Scientist: The target is the mRNA interferase HigB from Pseudomonadota: MHVITHARITEASQKWPHAQSALDGWYRIIKANDPKDFAAMKALFPAVDKVGKFYVFDIGGNKIRLIAVVMYKAKKVYIRHVLTHKEYDNENWKEG

The starting nanobody, numbered sequentially along its chain, is: EVQLVESGGGLVQAGGSLRLSCVASGIDISTHVLAWYRQPPGNERDWVATITRVGTIYADSVKGRFTVSRDNAKNTLYLQMNSLEPEDTATYYCWDFNKGIWGQGTLVTVSS

The predicted pose of the binder on its target:
């Protein structure tokens, strides 16, 4: 699938250098695969959750949450937020 | 306690083969996303391959030469390296995506 955009991964990796390999790992898995639905996405990422229209990925052993919108037919993943678990628990991200 | 321990590194001549092992404890590798990375001397750590539940993906530089596999009974991840080149000289690391845990690395030196 095509990630919109890789710059969000680069920015997050600079902000949290310890999460760089986990963010890179997520990006490479998404780029190399075309899951057709949530079940197929969960096969790639067993810890992924779907919250309304949002996909919530667990990155770096539960330290970072990557929040995305997935367009399966277009083969696109839009990164909406990259948050700490604390920021994620505050739930402000649901408003975007 | 989660640990990943790599082994099987050594000195090999160009064109040779080597198999690396990564023995895991404290996790069940059959349900995890695992990867191999390598760090050439004086350089940054580069991605080599990732194994998921549905398949394996490889860096272009190793595609066709390297193969990742796992033995769930031994809780062990393997990297089979064939047609080795001097550019493959690096410390090789096993990494668990789900836990964010690195192994300590094993050195591979490919001489011309």
């Amino acid at each position: 699938m095509h990630v919109i955009t890789h710059a969000r991964i680069t920015e997050a990796s600079q902000k949290w250098p310890h999460a760089q390999s986990a963010l890179d790992g997520w990006y490479r898995i998404i780029k190399a695969n075309d899951p057709k639905d949530f079940a197929a996405m969960k096969a790639l990422f067993p810890a992924v959750d779907k919250v309304g229209k949002f996909y919530v990925f667990d990155i770096g052993g539960n330290k970072i949450r990557l929040i995305a919108v997935v367009m399966y037919k277009a083969k696109k993943v839009y990164i909406r937020h990259v948050l700490t678990h604390k920021e994620y628990d505050n739930e402000n991200w649901k408003e975007g | 306690e989660v640990q990943l321990v790599e082994s099987g590194g050594g000195l090999v001549q160009a064109g040779g083969s080597l198999r690396l092992s990564c023995v895991a404890s404290g996790i069940d590798i059959s349900t995890h996303v695992l990867a191999w990375y390598r760090q050439p001397p004086g350089n940054e750590r580069d991605w080599v391959a990732t194994i998921t539940r549905v398949g394996t993906i490889y860096a272009d530089s190793v595609k066709g030469r390297f193969t990742v596999s796992r033995d769930n009974a031994k809780n062990t991840l393997y990297l089979q390296m064939n047609s080795l080149e001097p550019e493959d000289t690096a410390t090789y690391y096993c990494w668990d995506f789900n836990k964010g845990i690195w192994g300590q690395g094993t050195l591979v030196t490919v001489s011309s």

Colleague: All structures and binding effects here come from computation rather than measurement.

Scientist: What does His32Asn do in the binder's CDR1, where the histidine has no lasting contact with HigB?

Colleague: Predicted affinity is essentially unchanged. Asparagine makes no steady contact either, and the parent sequence keeps His32.

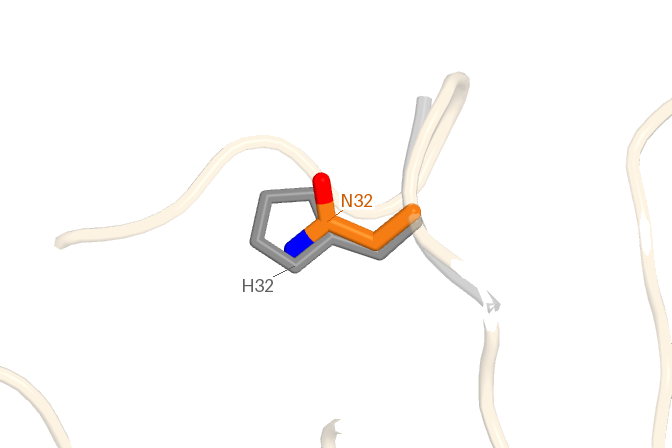
His32Asn has no target residue near enough to draw; close-ups show old side chains in gray, new ones in orange and target residues in blue. Throughout, dashed lines are the polar contacts of just the one model drawn; the description keeps to bonds found in a majority of the models.

Scientist: And Val33His+Thr52Arg+Phe97Arg? Val33 grazes target Ile29 and Leu44, Thr52 rests on Ile29, and Phe97 in CDR3 covers target Ala22, Gly25, Trp26 and Phe45.

Colleague: That variant is expected to be a far weaker binder, and it has no reliable pose. Bulky polar or charged groups probably suit this largely nonpolar surface poorly, though no single substitution can be blamed.

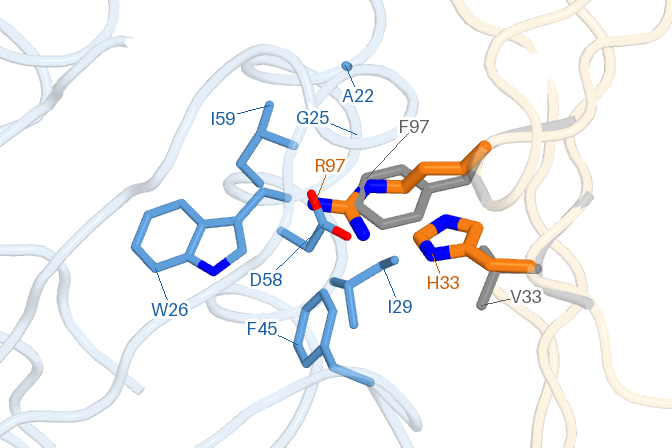
Phe97Arg and Val33His, overlaid on the parent's pose, near target Ala22, Gly25, Trp26, Ile29 and Phe45.

Scientist: What about Val33Ala+Thr50Asp? Thr50, in CDR2, lies against target Ile29, which Val33 also brushes.

Colleague: The pair is expected to enhance affinity greatly and becomes the parent sequence. Asp50 forms a salt bridge with target Arg28, which also gains a hydrogen bond from the binder's framework Tyr37. Ala33 just skims Ile29. Charge pairing is the likely reason, but the two substitutions aren't tested separately.

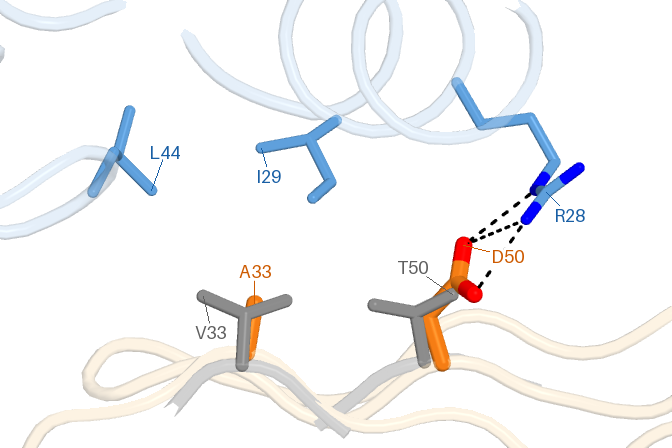
Thr50Asp and Val33Ala with target Arg28, Ile29 and Leu44.

Scientist: Suppose Phe97Thr alone replaces the ring covering target Ala22, Gly25, Trp26 and Phe45.

Colleague: Binding becomes far less likely, by the model. Threonine packs against target Gly25 and Ile29 but loses the other three. It may be too short to span that patch.

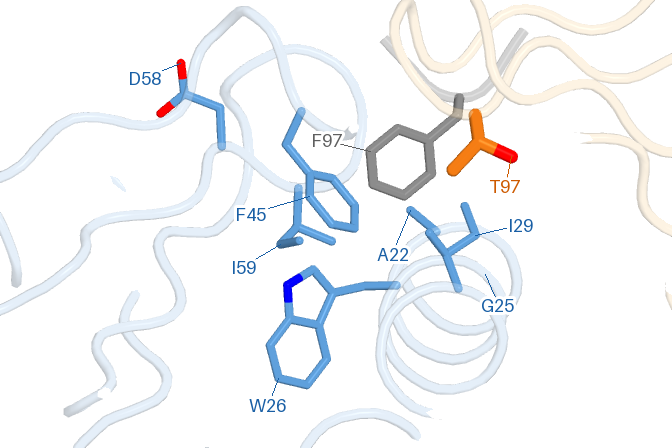
Phe97Thr near target Ala22, Gly25, Trp26, Ile29 and Phe45.

Scientist: In CDR2, Arg53 leans on target Ala43 and Val54 on Leu44. How does Arg53Asp+Val54Thr fare?

Colleague: It is expected to reduce affinity sharply, and no dependable pose emerges. Those target residues end a helix, where exposed backbone carbonyls generally favor a positive neighbor over a negative one. A hydroxyl beside Leu44 could also cost something.

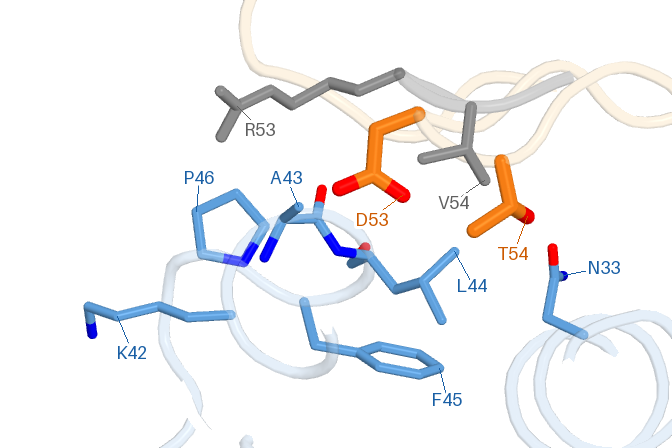
Arg53Asp and Val54Thr, overlaid on the parent's pose, near target Lys42, Ala43, Leu44 and Pro46.

Scientist: Does Lys99Arg matter? That CDR3 lysine only brushes the target's loop at Gly60 and Gly61.

Colleague: Expected affinity stays about level, so Lys99 remains. Arginine keeps the charge and only grazes Gly61, which suggests a peripheral position.

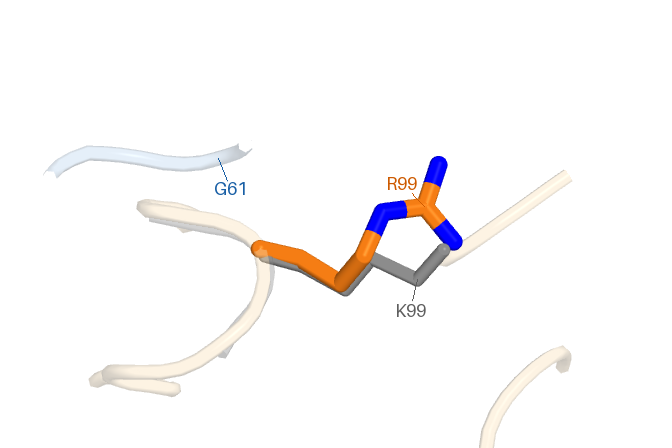
Lys99Arg beside target Gly61.

Scientist: Take Asp50Ser+Asn98Gly+Gly100Ala. Asp50 pairs with target Arg28, Asn98 lightly touches target Pro46 and Gly61, and Gly100 skims Gly60 and Gly61.

Colleague: By the model, this one is much less likely to bind, and its placement is uncertain. Serine cannot make the salt bridge, a plausible cause, although the CDR3 changes may contribute.

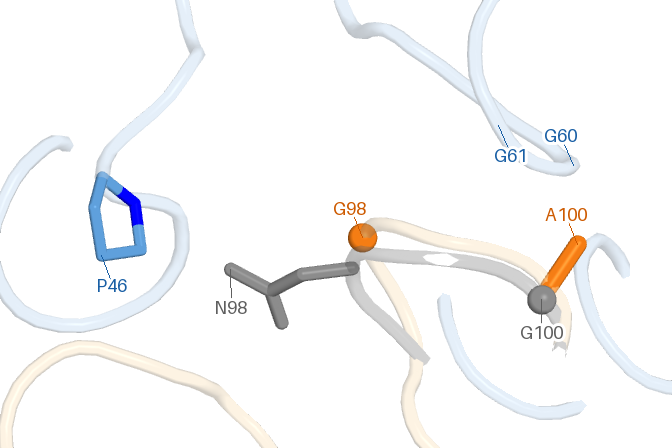
Gly100Ala and Asn98Gly near target Pro46, Gly60 and Gly61.

Scientist: And larger residues, with Asp50Trp+Gly100His, at the Arg28 salt bridge and the light contact with the target's glycines?

Colleague: A much weaker binder is expected. Trp50 settles against target Gly25 and Ile29, and His100 against Gly60 and Gly61. However, the salt bridge goes, as do Tyr37's hydrogen bond to Arg28 and Phe97's contact with Gly25. The new packing apparently cannot repay those losses.

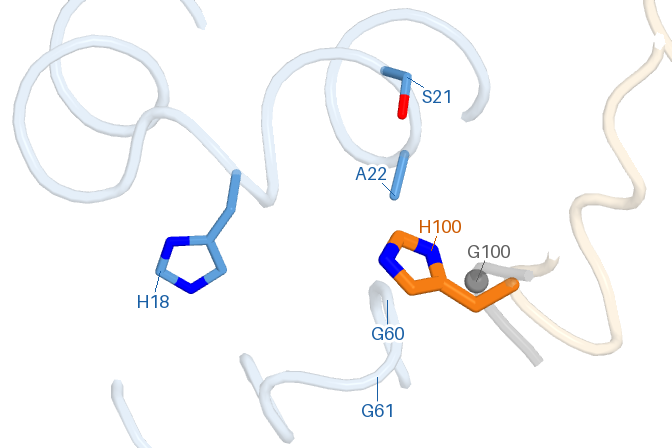
Gly100His near target His18, Ser21, Ala22, Gly60 and Gly61.

Scientist: Asp50Ile+Trp95Phe+Gly100Ile changes those same two sites, plus CDR3's Trp95, which lies on target Ser21 and Ala22. What happens?

Colleague: Predicted affinity falls steeply, with no trustworthy pose. Target Arg28 again loses its acidic partner, but the smaller ring at 95 or the added bulk at 100 could also be responsible.

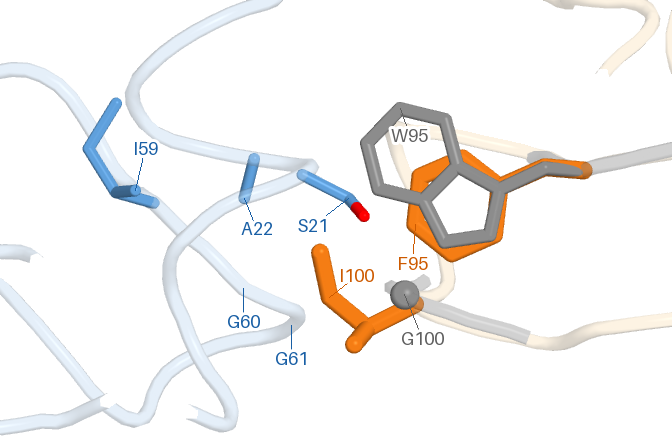
Trp95Phe and Gly100Ile, overlaid on the parent's pose, near target Ser21, Ala22, Ile59, Gly60 and Gly61.

Scientist: What if Trp95Leu alone changes that contact with target Ser21 and Ala22?

Colleague: It is expected to reduce affinity heavily. Leucine hardly reaches Ser21, and the binder's Phe97 loses target Trp26 and Phe45. A new backbone hydrogen bond between binder Asn98 and target Gly61 doesn't compensate. The broad indole probably both covers the helix and helps position CDR3.

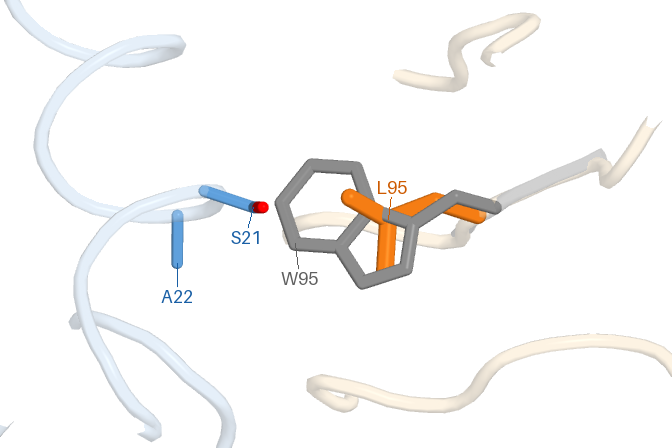
Trp95Leu with target Ser21 and Ala22.

Scientist: How about Thr31Trp in CDR1, where threonine has only a glancing contact with target Pro46?

Colleague: The variant is about as likely to bind as the parent sequence, by the model, and isn't adopted. Even tryptophan only brushes Pro46, so size alone seems to add little here.

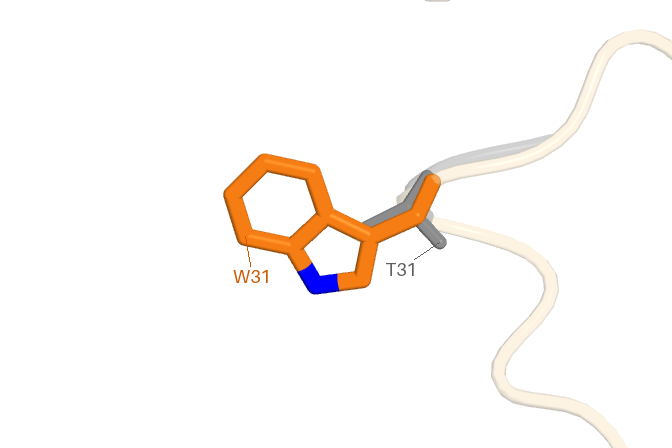
Thr31Trp, with no target residue close enough to be drawn.

Scientist: And Val54Arg, at the valine resting on target Leu44?

Colleague: That is expected to be a far weaker binder. Arginine still meets Leu44, and binder Thr52 now does too, so the contacts don't explain the drop. Perhaps a long, charged side chain is costly beside leucine.

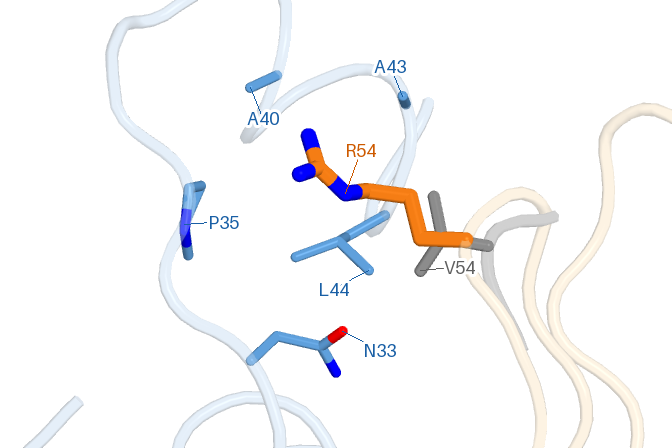
Val54Arg near target Asn33, Pro35, Ala40, Ala43 and Leu44.

Scientist: Phe97Tyr adds a hydroxyl to the ring over target Ala22, Gly25, Trp26 and Phe45. What is the result?

Colleague: The substitution is expected to reduce affinity, though less drastically than threonine. Tyrosine keeps Ala22 and Gly25, adds target Ile29 and hydrogen-bonds to Arg28, but leaves Trp26 and Phe45. Accommodating the hydroxyl may push the ring into a poorer position.

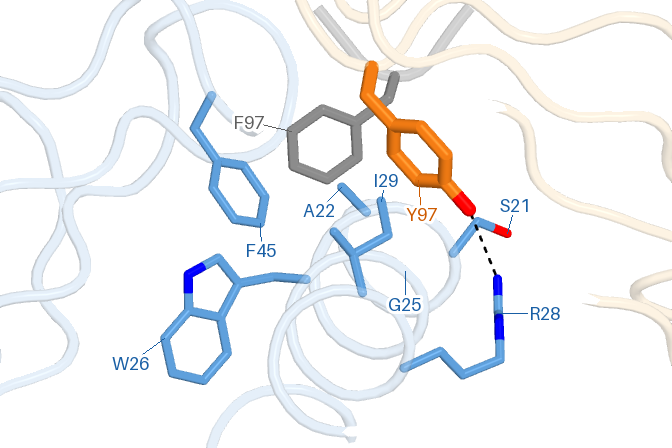
Phe97Tyr among target Ala22, Gly25, Trp26, Arg28, Ile29 and Phe45.

Scientist: And Phe97Gln, with an amide facing those same four target residues?

Colleague: Glutamine is expected to enhance affinity, and it joins the parent sequence. It packs against Ala22 and Gly25 and hydrogen-bonds to Ala22's backbone. It also gives up Trp26 and Phe45, so those contacts are dispensable. Its reach and flexibility probably allow a backbone bond that threonine and tyrosine miss.

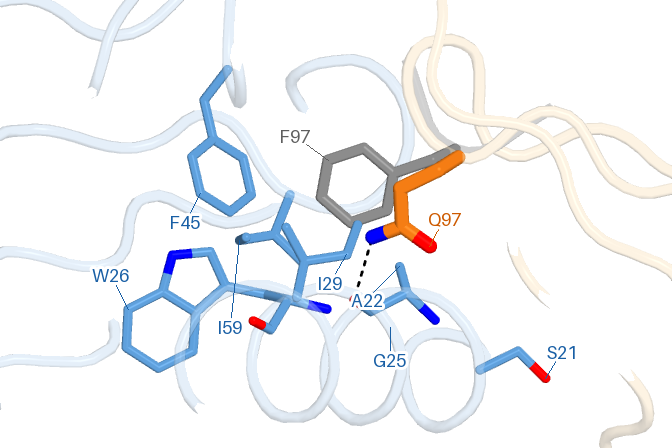
Phe97Gln near target Ser21, Ala22, Gly25, Trp26 and Phe45.

Scientist: What does Thr52Ala do to CDR2, where threonine sits against target Ile29?

Colleague: By the model, binding is far less likely. Alanine has no lasting target contact, while binder Val54 loses Leu44 and binder Ile57 loses Ile29. Thr52 seems to seat its neighbors as well as itself.

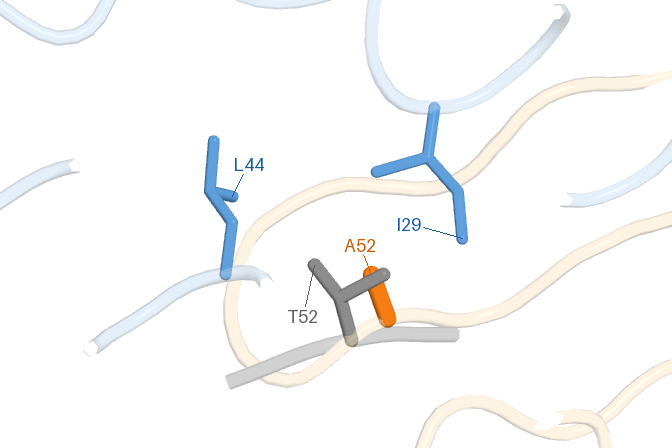
Thr52Ala with target Ile29 and Leu44.

Scientist: Consider Ala33Ser+Arg53Leu+Ile57Arg. Ala33 skims target Ile29, Arg53 contacts Ala43, and Ile57 covers Ile29 and Ala32.

Colleague: Together they are expected to reduce affinity greatly, leaving no credible pose. Arg57 would bring charge onto a nonpolar patch near target Arg28, and leucine lacks Arg53's hydrogen-bond donors. Either could matter, as could the serine.

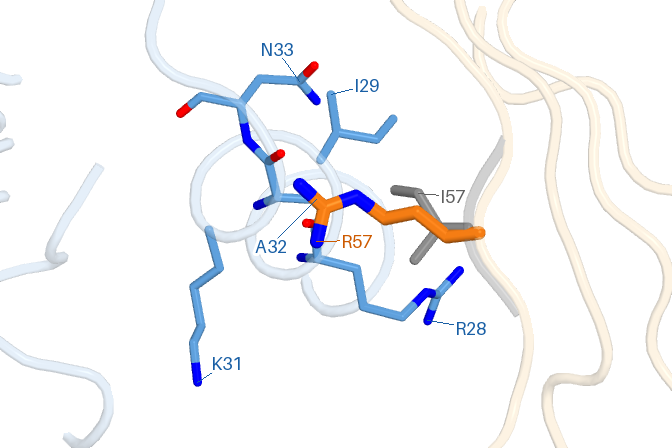
Ile57Arg, overlaid on the parent's pose, near target Arg28, Ile29, Lys31, Ala32 and Asn33.

Scientist: And Thr31Pro+His32Asn+Gly100Ala? Thr31 grazes target Pro46, His32 has no steady partner, and Gly100 brushes target Gly60 and Gly61.

Colleague: This variant is expected to be a stronger binder and is carried forward. Pro31 packs against Pro46 and Ala100 against Gly60, while Asn32 still has no steady contact. His32Asn was neutral earlier, so snugger edges or stiffer loops from the other two are plausible reasons, though neither is isolated. Evidently Ala100 need not be harmful, despite its earlier appearance alongside Asp50Ser.

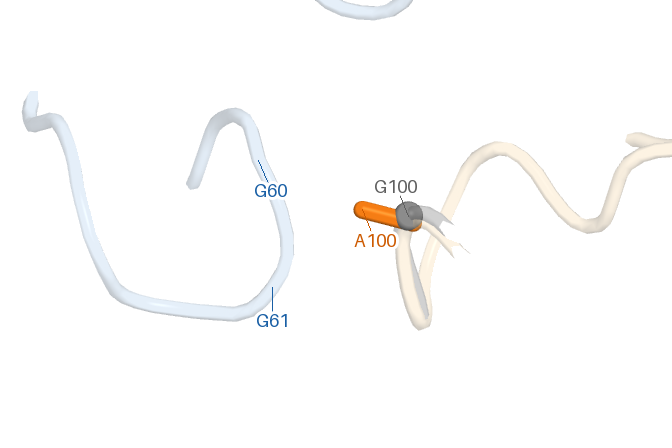
Gly100Ala beside target Gly60 and Gly61.

Scientist: Which design comes out best overall?

Colleague: The one carrying Thr31Pro+His32Asn+Val33Ala+Thr50Asp+Phe97Gln+Gly100Ala. It has a confidently modelled interface and is expected to be a far stronger binder than the starting nanobody.

Its sequence is: EVQLVESGGGLVQAGGSLRLSCVASGIDISPNALAWYRQPPGNERDWVADITRVGTIYADSVKGRFTVSRDNAKNTLYLQMNSLEPEDTATYYCWDQNKAIWGQGTLVTVSS

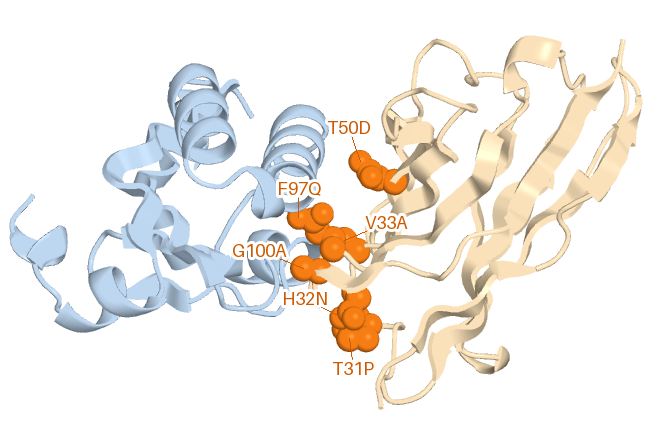
The final complex, with the target pale blue, the binder pale orange and side chains that differ from the start as orange spheres.

Scientist: So what does HigB want from a binder?

Colleague: The predictions favor an acidic partner for target Arg28, here Asp50, supported by framework Tyr37 and Trp47. Along the same helix, they favor broad Trp95 over target Ser21 and Ala22, with Trp102 also on Ser21, and Gln97 reaching Ala22's backbone.

Target Ile29, Ala32 and Leu44 suit the compact, branched side chains of binder Thr52, Val54 and Ile57. Binder Arg53 hydrogen-bonds to the backbone of target Lys42 and Ala43. At the edges, small nonpolar Pro31 and Ala100 fit against target Pro46 and Gly60, while binder positions 32 and 99 tolerate the swaps tried.

The predictions argue against shrinking Trp95 or Thr52, putting arginine at 54, or using threonine or tyrosine at 97. They also disfavor every combination that removes Asp50 or Arg53, even one that adds packing elsewhere.